# Fitting a minibinder to a bacterial single-stranded DNA-binding protein

The site on this bacterial single-stranded DNA-binding protein poses a problem of mixed chemistry. Its strands display aromatic rings and valines beside lysines, arginines and glutamates, so a binder has to cover greasy surface while leaving charged groups with either water or a partner.

Target sequence: MSTRTITGNLAVDPEAVQAGRVQIVKLRVIENTGEYRSGEWTPHEAPTTHFVEAKFELGEHVLASLHKGDAVIVVGYERTVAWGEGEDRRHGRVLEADAIGPDLSRATAVVTRSQRTPQRSASLATDT

Starting design, a helical minibinder of 68 residues: MSDDEIEFIFDLAFFPAYGDPGEEEAQIREAARVLRGHVEEFKEQVRGQPFSPAMRRALERIVREAEA

All structures and binding outcomes here come from computation, and none has been measured. Each step makes one or two replacements in the current lead, the best design up to that point.

## Helix 1 and its neighbors across the strands

Step 1 combines F14D and M55R, and it seems from the prediction that this variant binds less strongly than the starting design. In helix 1, binder F14 lies against target K26, L27 and F51, while M55 in helix 4 meets target E15. The variant cannot be placed reliably, so its contacts are unknown. Trading a broad ring for a short, charged group is a plausible cost, but either replacement could be responsible.

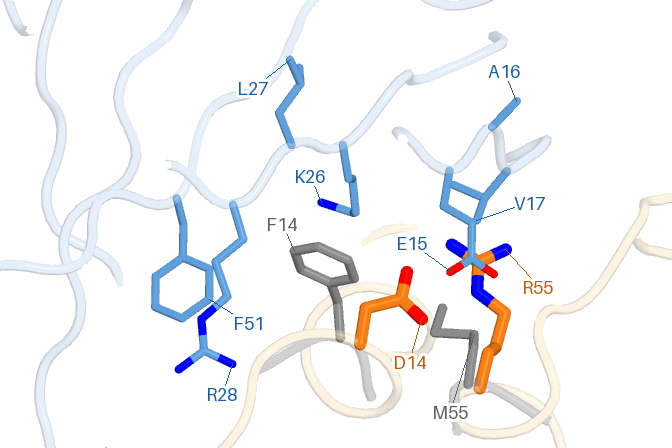
F14D and M55R overlaid on the starting pose, with old side chains gray, new ones orange and target residues, including E15, K26 and F51, blue. In every panel, a dashed line is a polar contact in that particular model; only those that persist from model to model count as bonds in the text.

Should D3E and F10W be made in step 2, predicted recognition of the target deteriorates. Binder D3 only grazes target A19, G20 and R21, whereas F10, further along helix 1, rests on target V17 and A19. No dependable pose emerges. Tryptophan may be too bulky here, although its effect cannot be separated from that of D3E.

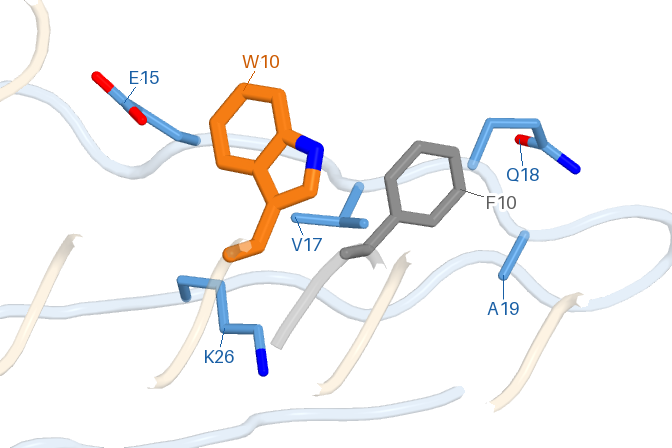
F10W beside target V17, Q18 and A19.

Were the binder to take on E7M and M55Q, as in step 3, the expected result would be a loss of binding. Binder E7 touches target I24 and sits near the like charge of target E53, so a neutral methionine looks chemically reasonable. Any benefit may be outweighed by putting a polar amide in place of M55, but the variant's placement is too uncertain to tell.

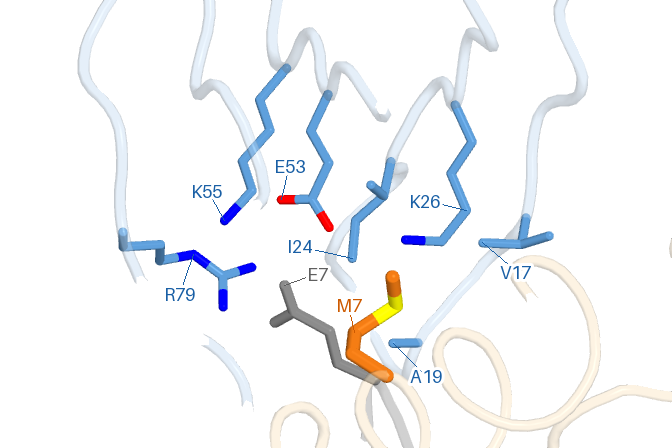
E7M overlaid on the starting pose near target I24, E53 and K55.

In step 4, computed binding with I6E and F51A worsens. Binder I6 originally covers target A19, and the binder's own F51, in a loop, covers target V17. Both replacements take away nonpolar surface, which may explain why no convincing complex forms in the model.

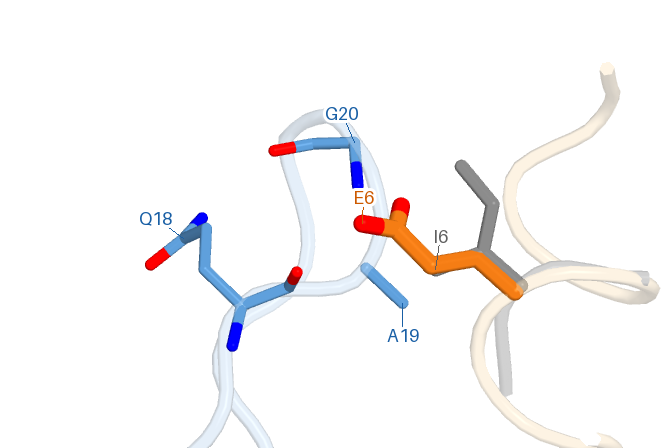
I6E overlaid on the starting pose near target Q18, A19 and G20.

## The margins along helices 2 and 3

Incorporating Q45F in step 5 is predicted to reduce affinity. Binder Q45, in helix 3, has no stable contact with the target, and the variant has no trustworthy pose. The contacts do not explain this loss.

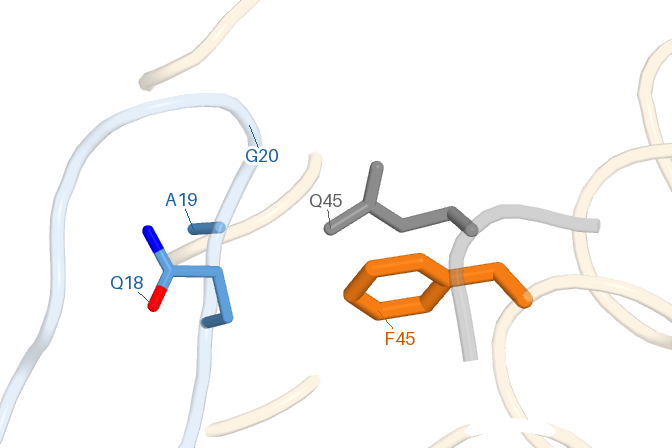
Q45F overlaid on the starting pose, with target Q18, A19 and G20.

In step 6, the binder bearing R29Y underperforms the current lead in the model. R29, in helix 2, also lacks a lasting target contact, and the tyrosine variant cannot be positioned with confidence. An indirect effect on the binder's fold or overall charge is possible.

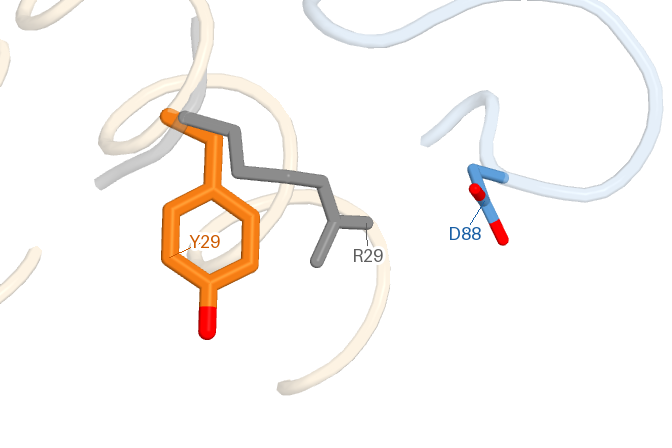
R29Y overlaid on the starting pose, with target D88.

## The binder loop and helix 4 along target E15 to Q18

Step 7 introduces Q49L, and this variant seems, as modelled, to bind less strongly than the current lead. Binder Q49 leans on target Q18 and hydrogen-bonds to its backbone. The new arrangement is unresolved, but a leucine side chain cannot make that bond, which suggests that the amide matters.

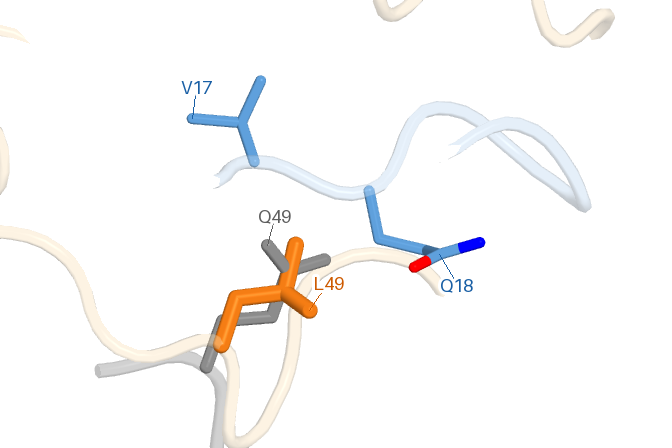
Q49L overlaid on the starting pose beside target V17 and Q18.

Should D3R and F51Y be made in step 8, recognition is expected to deteriorate. D3R reverses a binder charge near target R21, and F51Y adds a hydroxyl to the ring that covers target V17. Repulsion or the cost of burying a polar group could each contribute, and there is no reliable pose to decide between them.

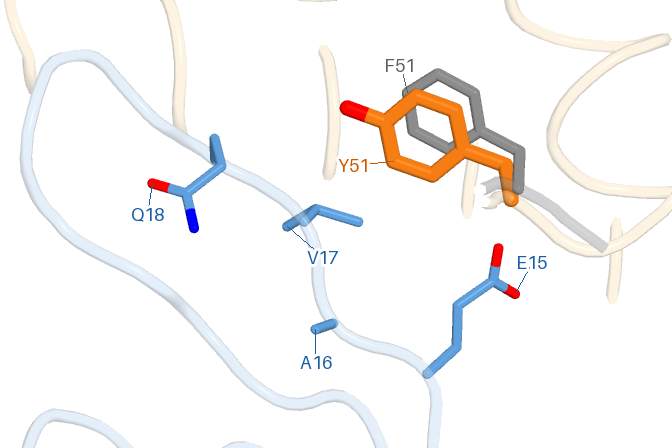
Binder F51Y beside target E15, A16, V17 and Q18.

Were the binder to adopt Y18E and Q49N in step 9, the computed result would be weaker binding. Binder Y18, in helix 1, lies on target V12 and R28. Glutamate might pair with that arginine but gives up the ring, while asparagine at 49 keeps the amide but may fall short of the target Q18 backbone. The variant's geometry is uncertain, so both ideas remain inferences.

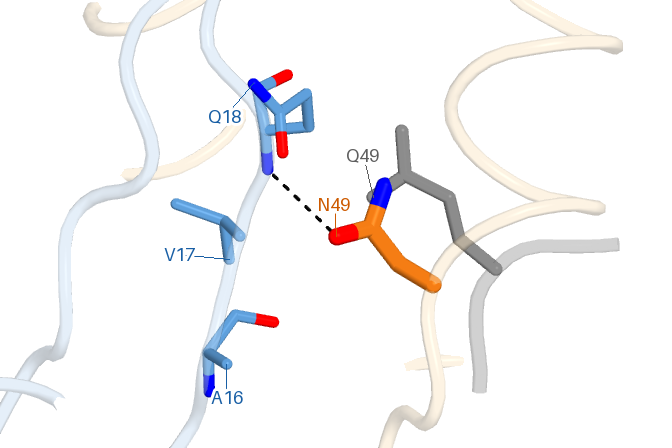
Q49N beside target A16, V17 and Q18.

In step 10, predicted binding with M55N worsens. This time the binder methionine that lies against target E15 is changed alone. No clear pose results, but asparagine is shorter and more polar, and probably cannot supply the same packing.

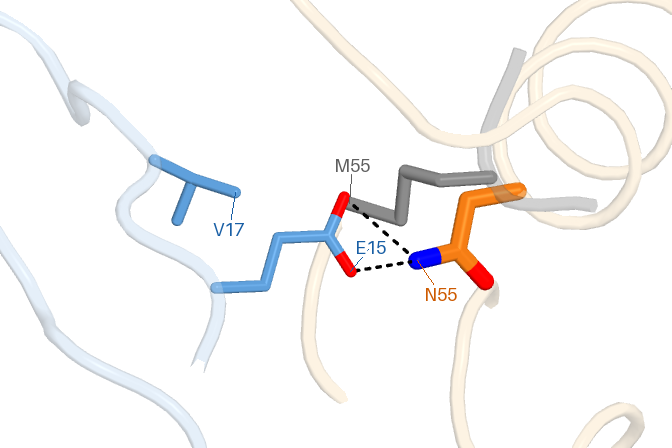
M55N beside target E15 and V17.

Incorporating S52L in step 11 is expected to reduce affinity. Binder S52 hydrogen-bonds to target E15 through both its backbone and its side chain. Leucine removes the hydroxyl and adds bulk next to a carboxylate, a likely reason for the loss, though its own contacts cannot be assigned.

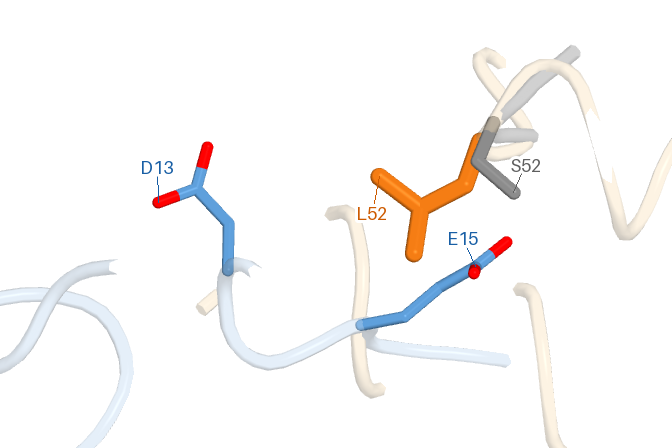
S52L overlaid on the starting pose near target D13 and E15.

In step 12, the binder bearing M55H is predicted to underperform the current lead, again without a settled pose. Arginine, glutamine, asparagine and histidine at binder position 55 have now all appeared in poorer designs, the latter two as single replacements. All are more polar than methionine, suggesting that this spot favors flexible, nonpolar packing despite the charge on target E15. The starting design remains the lead.

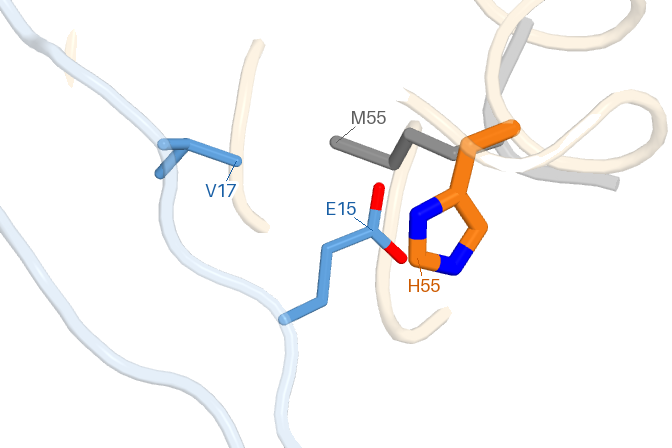
M55H overlaid on the starting pose near target E15 and V17.

## The aromatic face around target F51 and W83, and the loop's rim

Step 13 pairs Y18F with P50K, and it seems from the model that this variant binds more strongly than the current lead. Where binder Y18 lies on target V12 and R28, F18 sits among target F51, V81, W83, G92 and V94. Losing the hydroxyl plausibly suits that greasy patch. In the binder loop, P50 has no persistent contact, while K50 brushes target E15 and A16. Neither replacement is tested alone, so the credit cannot be divided, and both are carried forward.

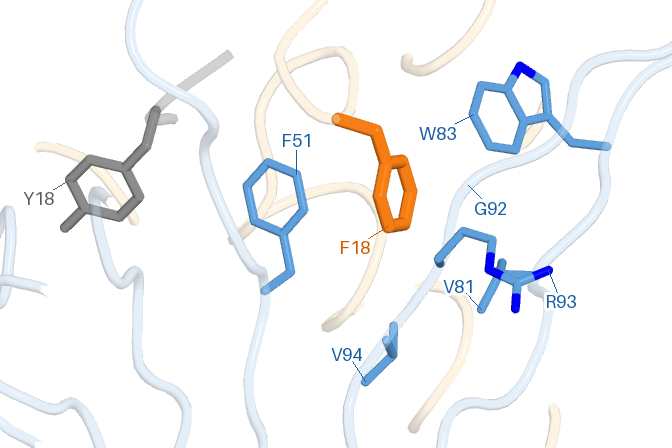
Y18F, with the earlier binder overlaid on the variant's pose, among target F51, V81, W83 and V94.

Should F15Y be made in step 14, predicted recognition continues essentially unaltered. Binder F15 touches target F51 and V94, whereas tyrosine keeps only the F51 contact. The hydroxyl appears to be tolerated without adding anything, and the lead retains F15.

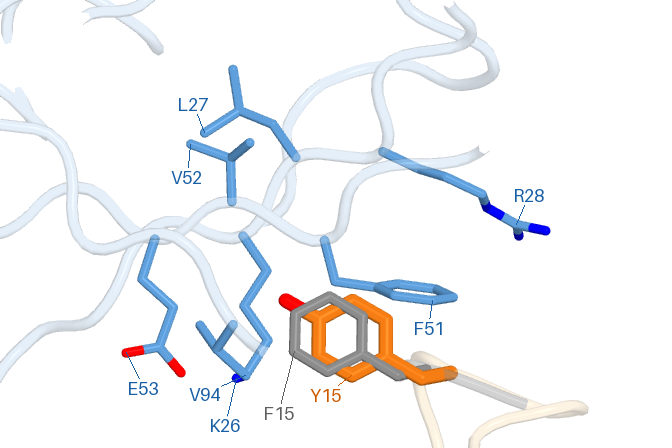
F15Y near target F51, E53 and V94.

Were the binder to take on P16V in step 15, the result would be a large improvement in predicted binding. Binder P16 touches target R28, yet valine makes no regular target contact, so the gain appears indirect. Binder F15 gains packing against target V81 and W83, and binder F18 gains target V12 while leaving target F51. Binder E23 stops packing against target R90.

Proline lacks the backbone NH needed for a helical hydrogen bond, so replacing it may let helix 1 settle and present its rings differently. P16V joins the lead.

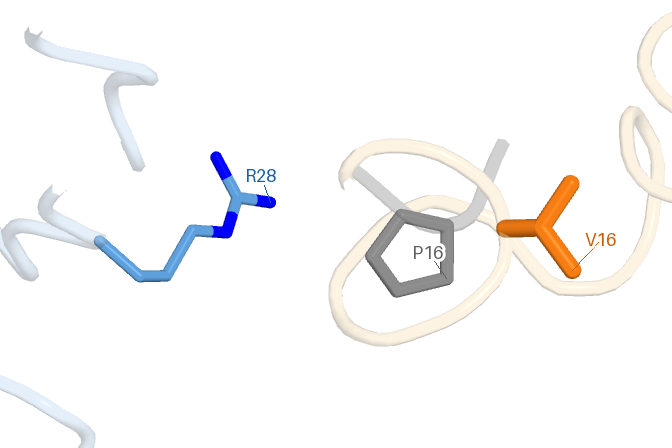
P16V near target R28.

In step 16, modelled binding with K50R holds. Like lysine, arginine in this binder loop only skims target E15 and A16. Exchanging two long, positive side chains at the rim apparently matters little, and K50 stays.

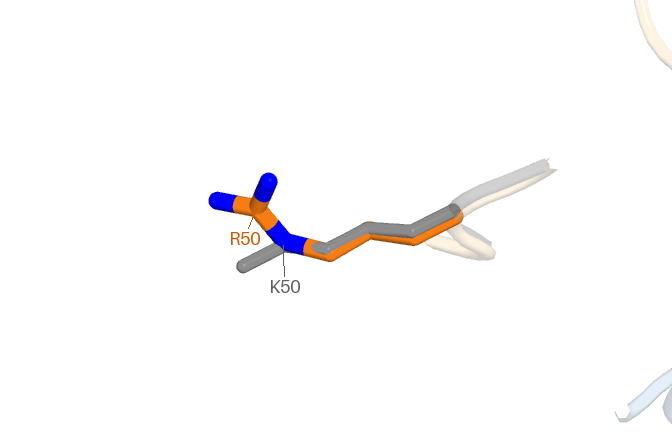
K50R, with no target residue close enough to be drawn.

Incorporating Q27Y in step 17 is predicted to reduce affinity. Both side chains reach from helix 2 to target W83, but the surrounding contacts change. Binder F8 gains contact with that tryptophan, while binder F15 loses it and binder E23 loses both its packing and its hydrogen bond there. The larger ring may displace better partners, and the lead keeps Q27.

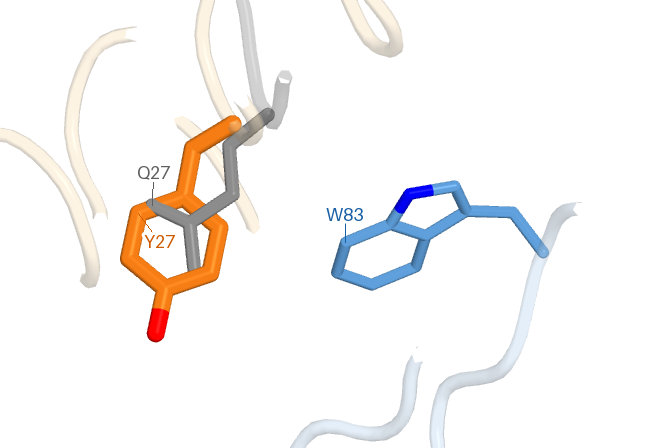
Q27Y beside target W83.

## The interface as a whole

The best design carries P16V, Y18F and P50K. It is predicted to bind far better than the start, with a confidently modelled interface.

Final sequence: MSDDEIEFIFDLAFFVAFGDPGEEEAQIREAARVLRGHVEEFKEQVRGQKFSPAMRRALERIVREAEA

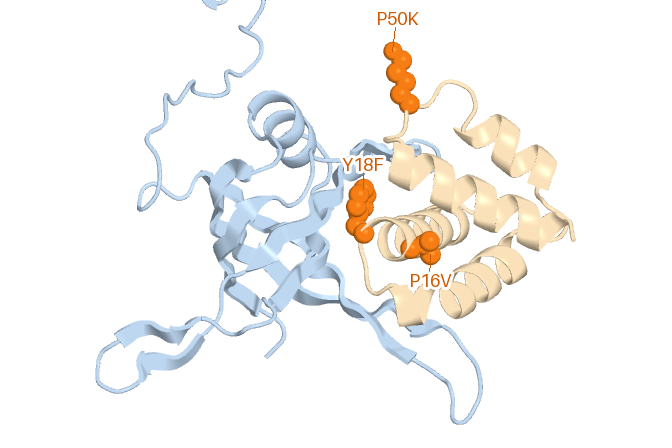
The final complex, with the target pale blue, the binder pale orange and the side chains changed by P16V, Y18F and P50K as orange spheres.

The predictions favor a nonpolar, largely aromatic face on helix 1. Binder I6 and F10 cover target A19, F14 and F15 meet target F51, and F8, L12 and F15 gather on target V81, with the latter two also reaching W83. In this design binder F18 rests on target V12 and R28, with a backbone hydrogen bond to R28, so its location in step 13 does not appear essential. Binder position 16 favors valine over proline, probably for the sake of helix shape.

Polar partners surround that face. Binder D11 forms salt bridges with target K26 and R79, E7 with target K55, and E23 with target R90, while binder E23, Q27 and E30 flank target W83. Along target E15 to Q18, the models prefer hydrogen-bonding Q49 and S52 in the binder, together with nonpolar F51 and M55.

The predictions argue against polar replacements at binder position 55, leucine in place of the loop's hydrogen-bonding residues, and new rings at 27, 29 or 45. More tentatively, because the evidence comes from paired replacements, they also disfavor exchanging the binder's packing side chains for small or charged ones.